# A nanobody interface with a J domain-containing protein

The target is a J domain-containing protein, possibly a single domain of it: MPATDYFAFYELPESFQPDEKAIKSKYYALSRQYHPDFHATASPEHQQEILALATLNTNAYRTLSDADRRMAYILQQHGLLEEGKQDLPADFLMEVMELNEQLMELEFDSDPALVGQLQTDVNNLTHTLETGIEPVLAGYAMLPADARPQALSQVRTYYLKKRYLLRIQESLAKFATRS

The starting binder is a nanobody (VHH) of 126 residues: QVQLVESGGGLVQAGGSLRLSCAVSGRTSSSSFIGWFRQAPGKEREFVAGINSIIDFTYVADSAKGRFTISRDNAKNSVYLQMDSLKPEDTALYYCAALRRGSSLRAFFGGEGAYWGQGTQVTVSS

Computed backbone of the complex, before any changes:
Amino acid sequence: MPATDYFAFYELPESFQPDEKAIKSKYYALSRQYHPDFHATASPEHQQEILALATLNTNAYRTLSDADRRMAYILQQHGLLEEGKQDLPADFLMEVMELNEQLMELEFDSDPALVGQLQTDVNNLTHTLETGIEPVLAGYAMLPADARPQALSQVRTYYLKKRYLLRIQESLAKFATRS
Amino acid sequence: QVQLVESGGGLVQAGGSLRLSCAVSGRTSSSSFIGWFRQAPGKEREFVAGINSIIDFTYVADSAKGRFTISRDNAKNSVYLQMDSLKPEDTALYYCAALRRGSSLRAFFGGEGAYWGQGTQVTVSS
């Protein structure tokens, strides 16, 4: 049976910044190998196994070829994105307190200048988060095993904060088009 | 007028679980921010968990991270705090609070600009 770990399936080290050419090359090679046309005369059991491998290949490529889906996948594999336990740190709420208050006011009154200012603030916060996590993402694959849990904790916090900012961006876009 | 009624408190052994409920009635039943606070004897009131209904995000204090989960049920106008792996230091009077429109979150954490419930006692025995 093939491994369920997508990095192992592609024979690549677990990384937030993997060799994307290697991922693409492996995907195309396995797509040809597991193509149902080349197994049409095999037993029903073998054809079902080939279908499972083709599905695994598609899922692995879809997940590992996108930076955000890849990050979520790695965090999920380490038990860091459990349903119902993906809460933001309370100190982050204090950091973005004014942003939350202003977003709440847009529920009641149209204010295009405020929407524009908030969009700028969210973009700046996002850039700061991305800049801050970059060394951790780039260095993760080279860390010894005992240092990886702390790096994963930092990435988890970044992932949740980025998801928050993306949802604010989506809300702000709605106010901008409906004013 | 807004009323917040907490329930679900009680006595539980360490390692146990409780689920607190906050029934919200009145104008803020779709409030944009609702939180749980707690106050242990001789300590200041502290934030435990909150939910921002505009972007559907939840926030949890470090002391409760991984153990407590906040959720809501709009059909019942209720907010819940699921408390797992309870410790004796979680013993406190737990309050539900809803941010009043026009108030700041800074004032909210200071005990102003919010609607508050009367509290429900949680006691965790060793």
């Amino acid at each position: 049976m093939p491994a369920t770990d997508y990095f192992a399936f592609y024979e690549l080290p677990e990384s937030f910044q993997p060799d994307e050419k290697a991922i693409k090359s492996k995907y195309y090679a396995l797509s040809r190998q597991y193509h149902p046309d080349f197994h049409a005369t095999a037993s029903p059991e073998h054809q079902q196994e080939i279908l499972a491998l083709a599905t695994l290949n598609t899922n692995a490529y879809r997940t590992l070829s996108d930076a955000d889906r890849r990050m979520a996948y790695i965090l999920q594999q380490h038990g860091l994105l459990e349903e119902g336990k993906q809460d933001l740190p309370a100190d982050f709420l204090m950091e973005v307190m004014e942003l939350n208050e202003q977003l709440m006011e847009l529920e009641f009154d149209s204010d295009p200048a405020l929407v524009g200012q908030l969009q700028t603030d969210v973009n700046n916060l996002t850039h700061t988060l991305e800049t801050g996590i970059e060394p951790v993402l780039a260095g993760y694959a080279m860390l010894p095993a005992d240092a990886r849990p702390q790096a994963l904790s930092q990435v988890r916090t970044y992932y949740l904060k980025k998801r928050y900012l993306l949802r604010i961006q989506e809300s702000l876009a709605k106010f901008a088009t409906r004013s | 007028q807004v009323q917040l009624v907490e329930s679900g408190g009680g006595l539980v052994q360490a390692g146990g679980s409780l689920r607190l409920s906050c029934a919200v009635s009145g104008r803020t039943s779709s409030s944009s921010f609702i939180g749980w606070f707690r106050q242990a004897p001789g300590k200041e009131r502290e934030f435990v968990a909150g939910i921002n209904s505009i972007i559907d995000f939840t926030y949890v204090a470090d002391s409760a991270k991984g153990r407590f989960t906040i959720s809501r049920d709009n059909a019942k106008n209720s907010v819940y705090l699921q408390m797992d792996s309870l410790k004796p230091e979680d013993t406190a009077l737990y309050y539900c609070a809803a941010l009043r429109r026009g108030s700041s979150l800074r004032a909210f954490f200071g005990g102003e600009g919010a609607y508050w419930g009367q509290g429900t006692q949680v006691t965790v025995s060793s």

The site is mostly helical. One stretch of the target presents hydrophobic L93, M94, M97, L103, M104 and F108 among acidic E101, E105, E107 and D109. Target Y164, R167 and I168, and the loop residues D87 and L88, complete the surface. All three of the binder's CDR loops meet it, and numbering is sequential along each chain rather than by an antibody scheme.

Nothing here rests on binding measurements; every structure and effect is predicted. Each step applies one or more substitutions to the running best, initially the starting binder, and is compared with it.

## The surface around target M104 and Y164

Step 1 makes L99→F in CDR3, and predicted binding is stronger. Both side chains rest on target M104, but the broader ring may cover the methionine more fully. Elsewhere, binder F33 trades target L93 for M104, and new hydrogen bonds join the binder's I54 backbone to target S171 and its Y59 to target Y164. This variant becomes the running best.

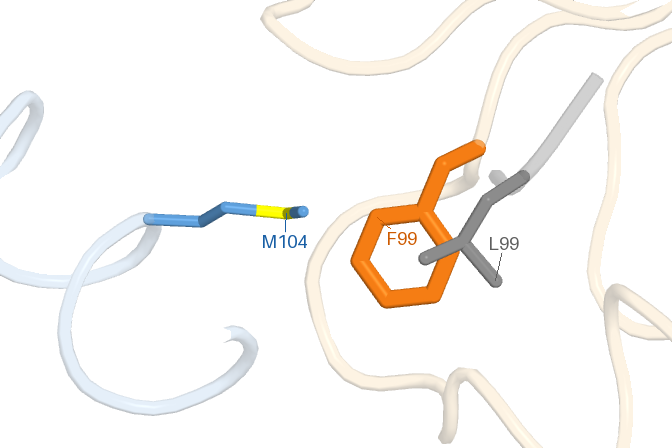
L99→F beside target M104, with the old side chain gray, the new one orange and target residues blue. The close-ups each come from a single predicted structure, whose polar contacts are dashed; the discussion ignores those that don't recur across predictions.

With F33→V + I54→P, step 2 comes out far behind in the prediction. F33, in CDR1, had touched target M104, while I54, in CDR2, lay against target L103, M104 and E107. The variant cannot be placed with confidence. Valine shortens the reach and proline constrains the backbone, so either could be responsible.

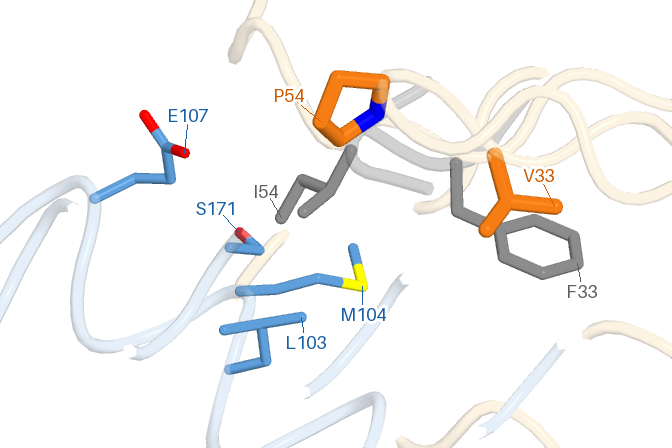
F33→V + I54→P with target L103, M104, E107 and S171.

Step 3, I55→L in CDR2, is expected to reduce affinity sharply. The isoleucine nestles against target Y164, R167 and I168, whereas the leucine variant has no reliable pose. Because the two residues are isomers, this spot appears sensitive to where the side chain branches.

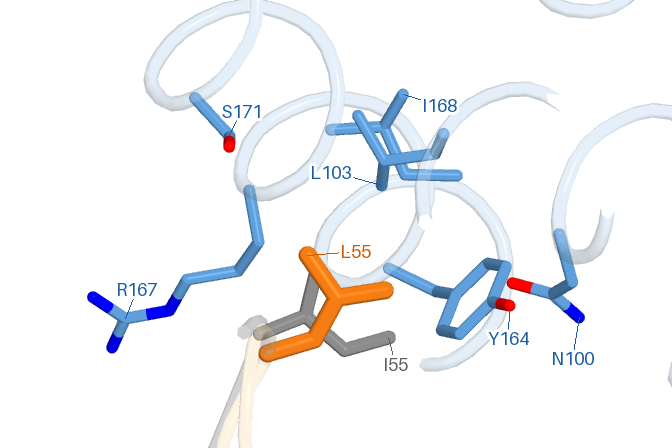
I55→L among target N100, L103, Y164, R167, I168 and S171.

Step 4 combines I54→F + L105→Y, and predicted binding is much weaker. Binder L105, in CDR3, had lain along target M97, E101 and M104, close to the patch occupied by I54. No dependable complex emerges. Either ring may be too bulky for a place that held an aliphatic side chain.

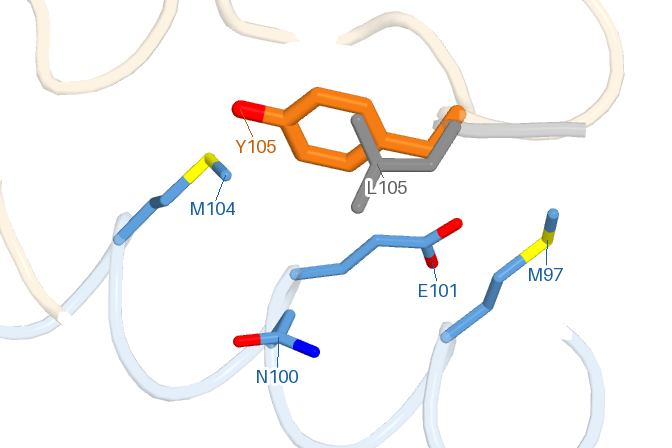
L105→Y laid onto the earlier design's pose, with target M97, N100, E101 and M104.

The F99→G variant of step 5 is expected to be a far weaker binder. Glycine removes the side chain covering target M104, and the binding mode becomes uncertain. Together with step 1, this suggests that position 99 needs hydrophobic bulk, although glycine may also loosen the loop.

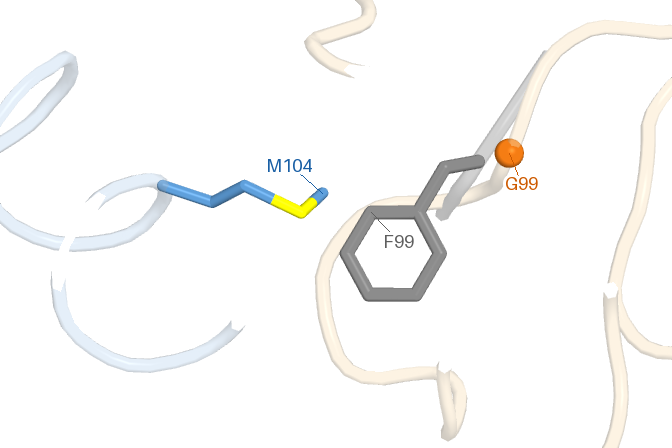
F99→G beside target M104.

In step 6, I54→G + S104→R comes out behind in the prediction. The binder's CDR3 serine only grazed target E101, and arginine forms a salt bridge with it. However, G54 keeps no steady hold on the target, and the pose shifts. Losing the isoleucine's contacts plausibly outweighs the new charge pair.

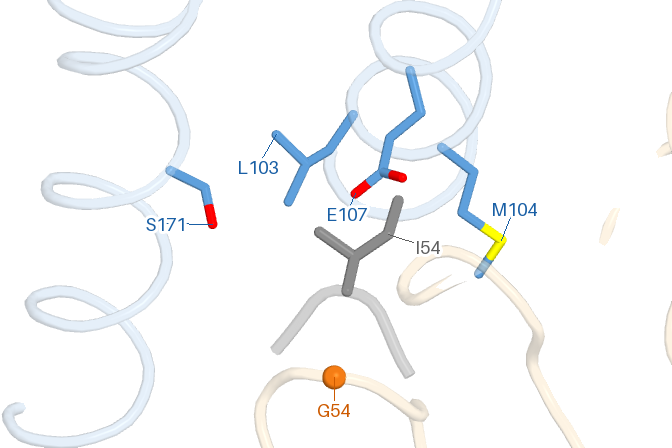
I54→G with target L103, M104, E107 and S171.

## The acidic edge and its hydrophobic neighbours

Step 7, S29→R + S104→K, is expected to enhance affinity. In CDR1, S29 had no lasting contact, but arginine leans on target F108 and hydrogen-bonds to the backbone of target E107 and F108. Binder K104 forms a salt bridge with target E101. Long, positive side chains suit this acidic surface, though their separate contributions are unknown. Both join the running best.

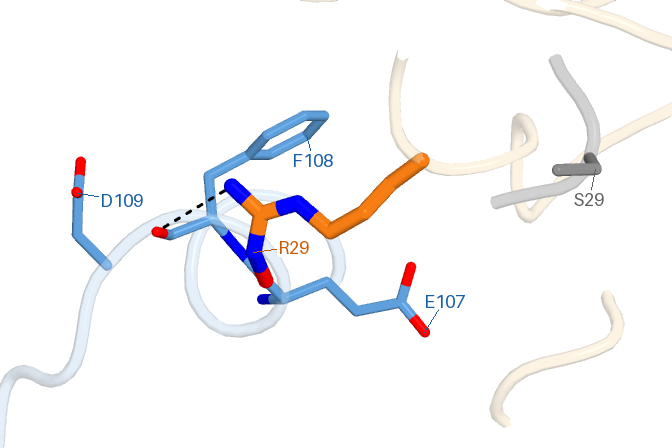
S29→R near target E107, F108 and D109, with the old binder laid onto the new pose.

Predicted binding is weaker in step 8, which makes I54→V + F109→L. Valine still reaches target L103, M104, E107 and F175, as isoleucine does in the running best, but the backbone hydrogen bond to target S171 disappears. In CDR3, leucine only brushes the target M97 that F109 had pressed against. Both smaller residues may loosen the fit.

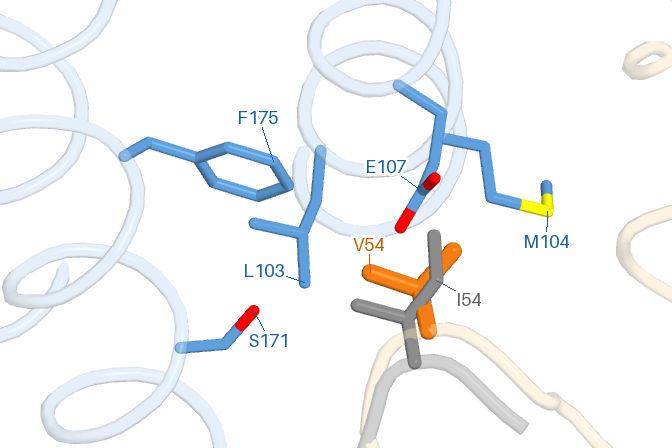
I54→V with target L103, M104, E107, S171 and F175.

Step 9 introduces F33→W + F57→E and falls far behind in the prediction, with no trustworthy pose. Tryptophan may crowd the place where binder F33 met target M104. Glutamate puts a charge where the CDR2 ring of F57 rested on target L88 and Y164, a poor chemical match. The two effects cannot be separated.

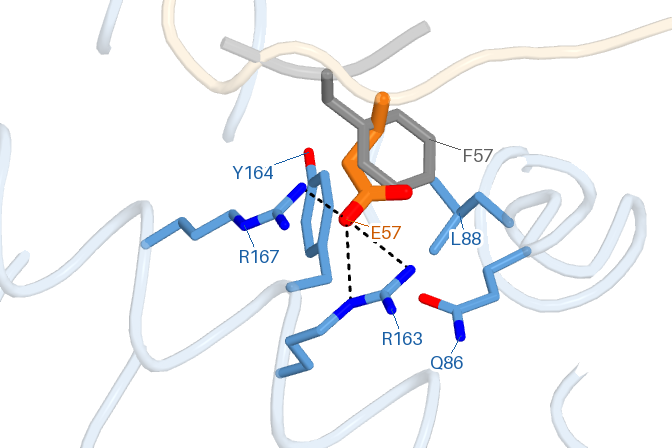
F57→E with target Q86, L88, R163, Y164 and R167.

For I55→A + Y59→H, step 10, predicted binding is much weaker, and the binder's placement is unresolved. Alanine is probably too short to fill the space beside target Y164, R167 and I168. Histidine, also in CDR2, may not reproduce the tyrosine's contact with target L93 or its hydrogen bond to target Y164.

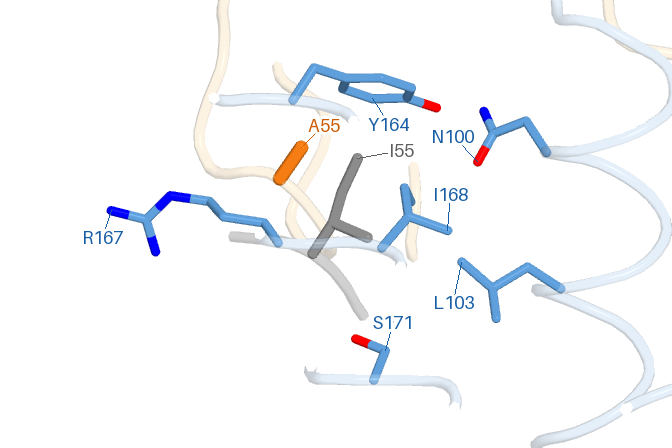
I55→A among target N100, L103, Y164, R167, I168 and S171.

Step 11, G102→Q + S103→N in CDR3, leaves predicted binding about the same. Binder Q102 makes a backbone hydrogen bond to target E105, which glycine scarcely reached, while N103, like the serine, only skims target E101. These peripheral positions seem to tolerate larger polar residues, but the running best is unchanged.

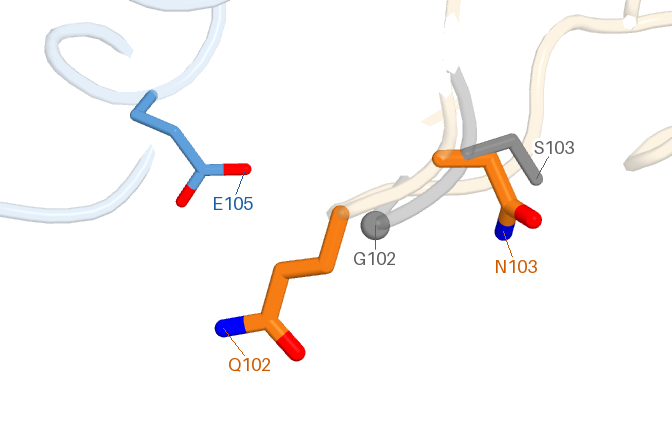
G102→Q + S103→N near target E105.

S32→D in CDR1, step 12, is expected to reduce affinity greatly. The serine sits lightly against target M104 and E107. Aspartate brings a negative charge close to that glutamate, making repulsion the likely cause.

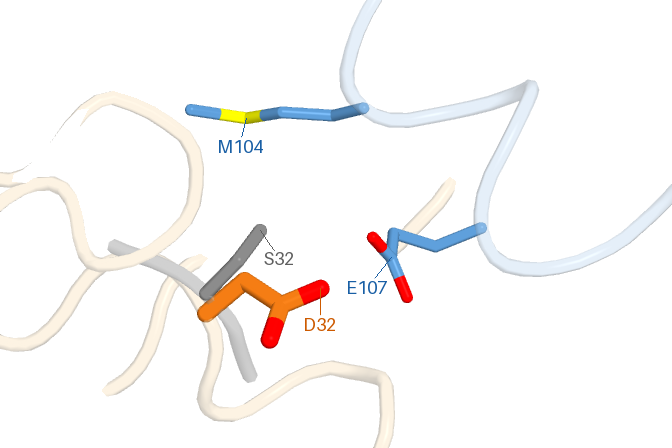
S32→D beside target M104 and E107.

In step 13, R29→S + F33→A is expected to give a much weaker binder. The substitutions remove the arginine that reached target E107 and F108 and the ring that met target M104, and no convincing pose remains. Earlier designs docked with S29, so suspicion falls on F33→A, although it is not tested alone.

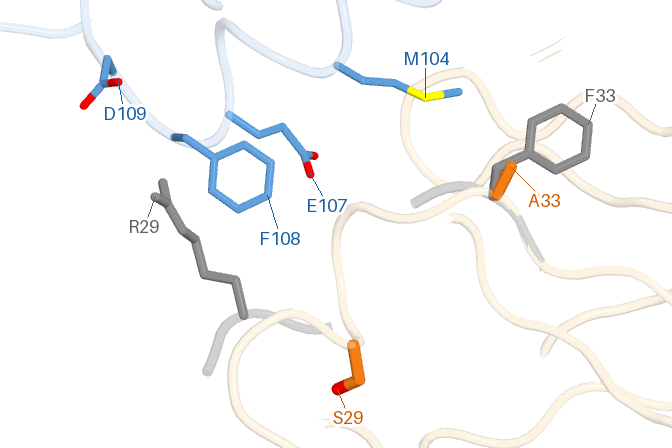
R29→S + F33→A laid onto the earlier design's pose, with target M104, E107, F108 and D109.

## The CDR2 face and the CDR3 rim

Step 14 pairs I54→L + F57→Y, and the variant comes out ahead in the prediction. Leucine retains the contacts with target L103, M104 and E107 and the backbone bond to S171, while losing touch with target F175. Tyrosine lies on target L88 and Y164 as phenylalanine did. The contacts do not explain the gain or assign it to either substitution. Both are carried into the running best.

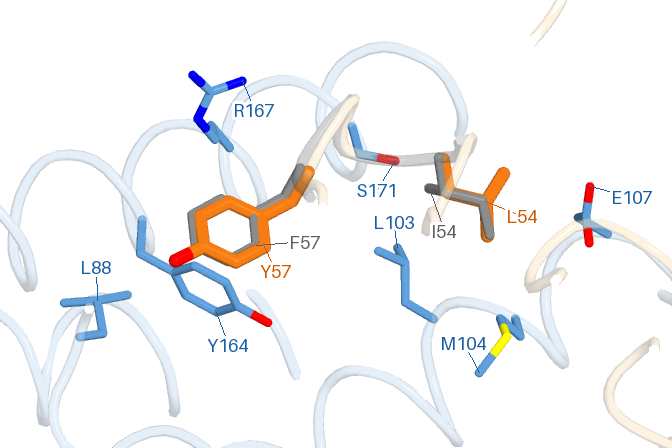
I54→L + F57→Y with target L88, L103, M104, E107, Y164, R167 and S171.

After L54→F in step 15, predicted binding is far weaker. The ring touches target L103, E107, S171 and F175, but the contact with target M104 and the backbone bond to S171 are lost. Read with the earlier variants, this suggests a pocket suited to a medium-sized aliphatic residue.

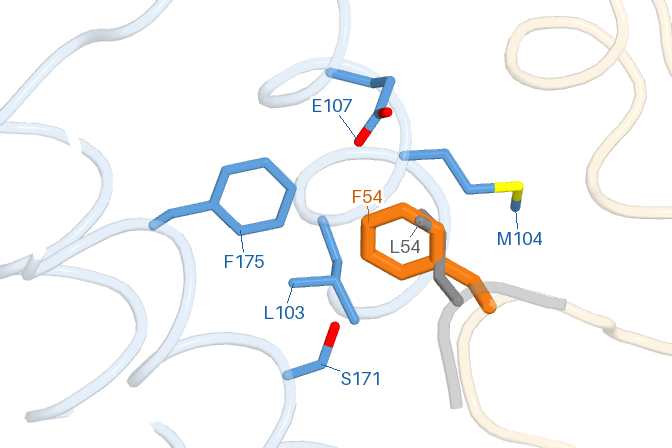
L54→F with target L103, M104, E107, S171 and F175.

Step 16 makes R106→M in CDR3 and is expected to enhance affinity. Arginine was only marginally in contact with target M94, M97 and E101, and methionine has no consistent partner. Elsewhere, binder S32 and N52 settle against target M104 and binder R29 against target F108, while binder K104 loses its salt bridge and S32 its hydrogen bond to target E107. The benefit may be indirect, through a slight reseating of the loops. This variant becomes the running best.

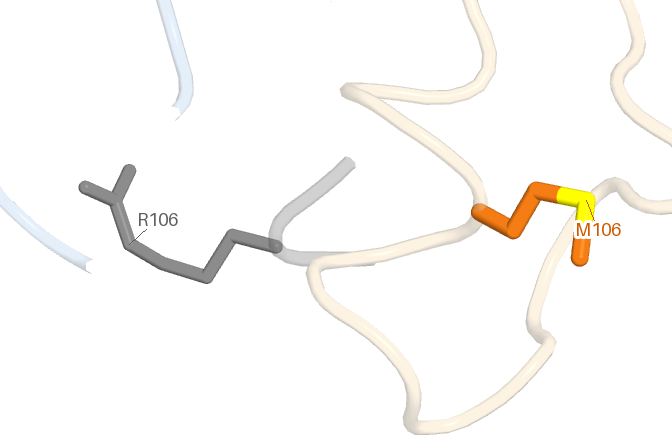
R106→M with the old binder laid onto the new pose and no target residue close enough to be drawn.

With Y59→D, step 17 is expected to yield a weaker binder. The tyrosine lay against target L93 and Y164 and hydrogen-bonded to the latter, whereas aspartate makes no stable contact. Binder Y57 picks up target L93, apparently without making up for the missing ring.

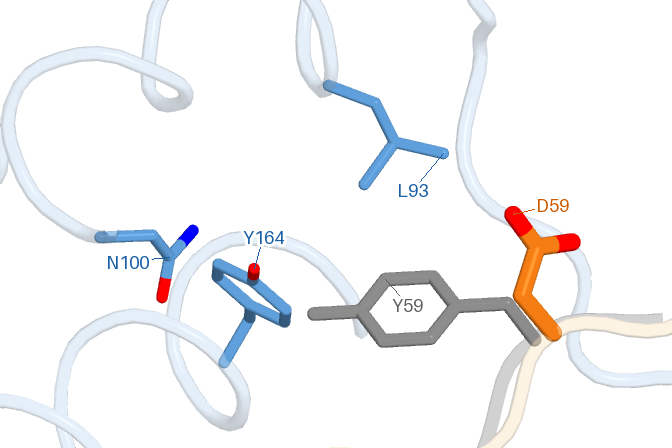
Y59→D with target L93, N100 and Y164.

Step 18, I55→F, comes out far behind in the prediction. The isoleucine's fit against target Y164, R167 and I168, with a backbone hydrogen bond to R167, gives way to an uncertain pose. Since leucine also fares badly here, the position seems to need isoleucine's particular shape, beyond hydrophobicity alone.

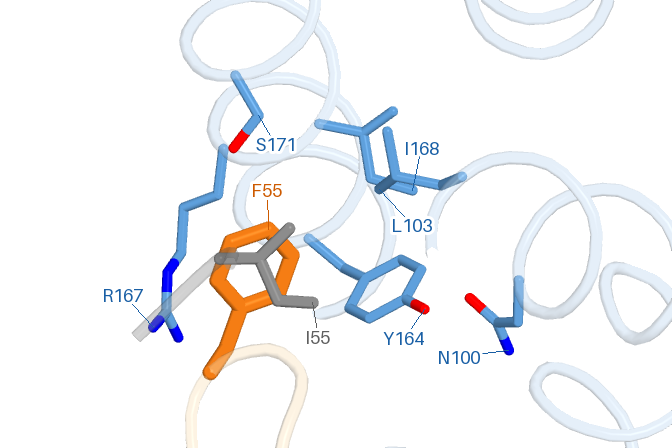
I55→F among target N100, L103, Y164, R167, I168 and S171.

## What the target asks of a binder

The best design overall comes from step 16 and carries S29→R + I54→L + F57→Y + L99→F + S104→K + R106→M. It is expected to be a much stronger binder than the starting nanobody, and its interface is modelled with confidence.

Its sequence is: QVQLVESGGGLVQAGGSLRLSCAVSGRTRSSSFIGWFRQAPGKEREFVAGINSLIDYTYVADSAKGRFTISRDNAKNSVYLQMDSLKPEDTALYYCAAFRRGSKLMAFFGGEGAYWGQGTQVTVSS

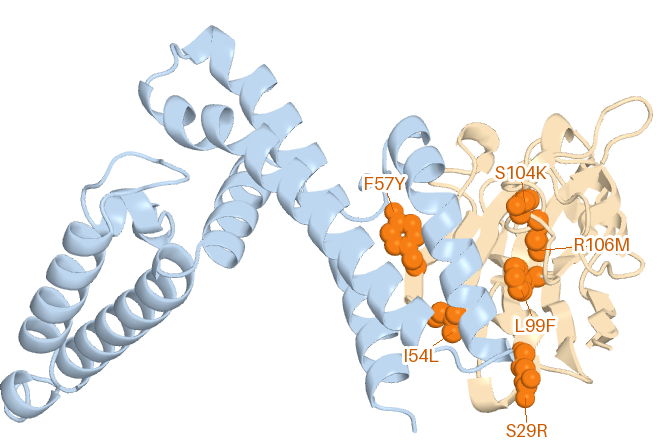
The whole final complex, with the target pale blue, the binder pale orange and side chains that differ from the start as orange spheres.

The predictions favor a close hydrophobic fit around target M104, supplied by phenylalanine at binder position 99, leucine or isoleucine at 54, and probably phenylalanine at 33. Beside target Y164, they favor isoleucine at binder position 55 and aromatic rings at 57 and 59, where tyrosine also supplies a hydrogen bond. Binder L105, F108 and F109 cover the area around target M97, though none is tested alone.

At the acidic edge, the modelled binder keeps R101 paired with target E105 and D109 and a small, neutral residue at 32. R29 and K104 are favored as a pair, although the lysine's salt bridge does not persist. Positive charge is not preferred everywhere, since methionine outperforms arginine at binder position 106.

The predictions argue against aspartate at binder positions 32 and 59, phenylalanine at 54 or 55, leucine at 55, and glycine at 99. Combined substitutions also cast doubt on shrinking position 54 or replacing F33.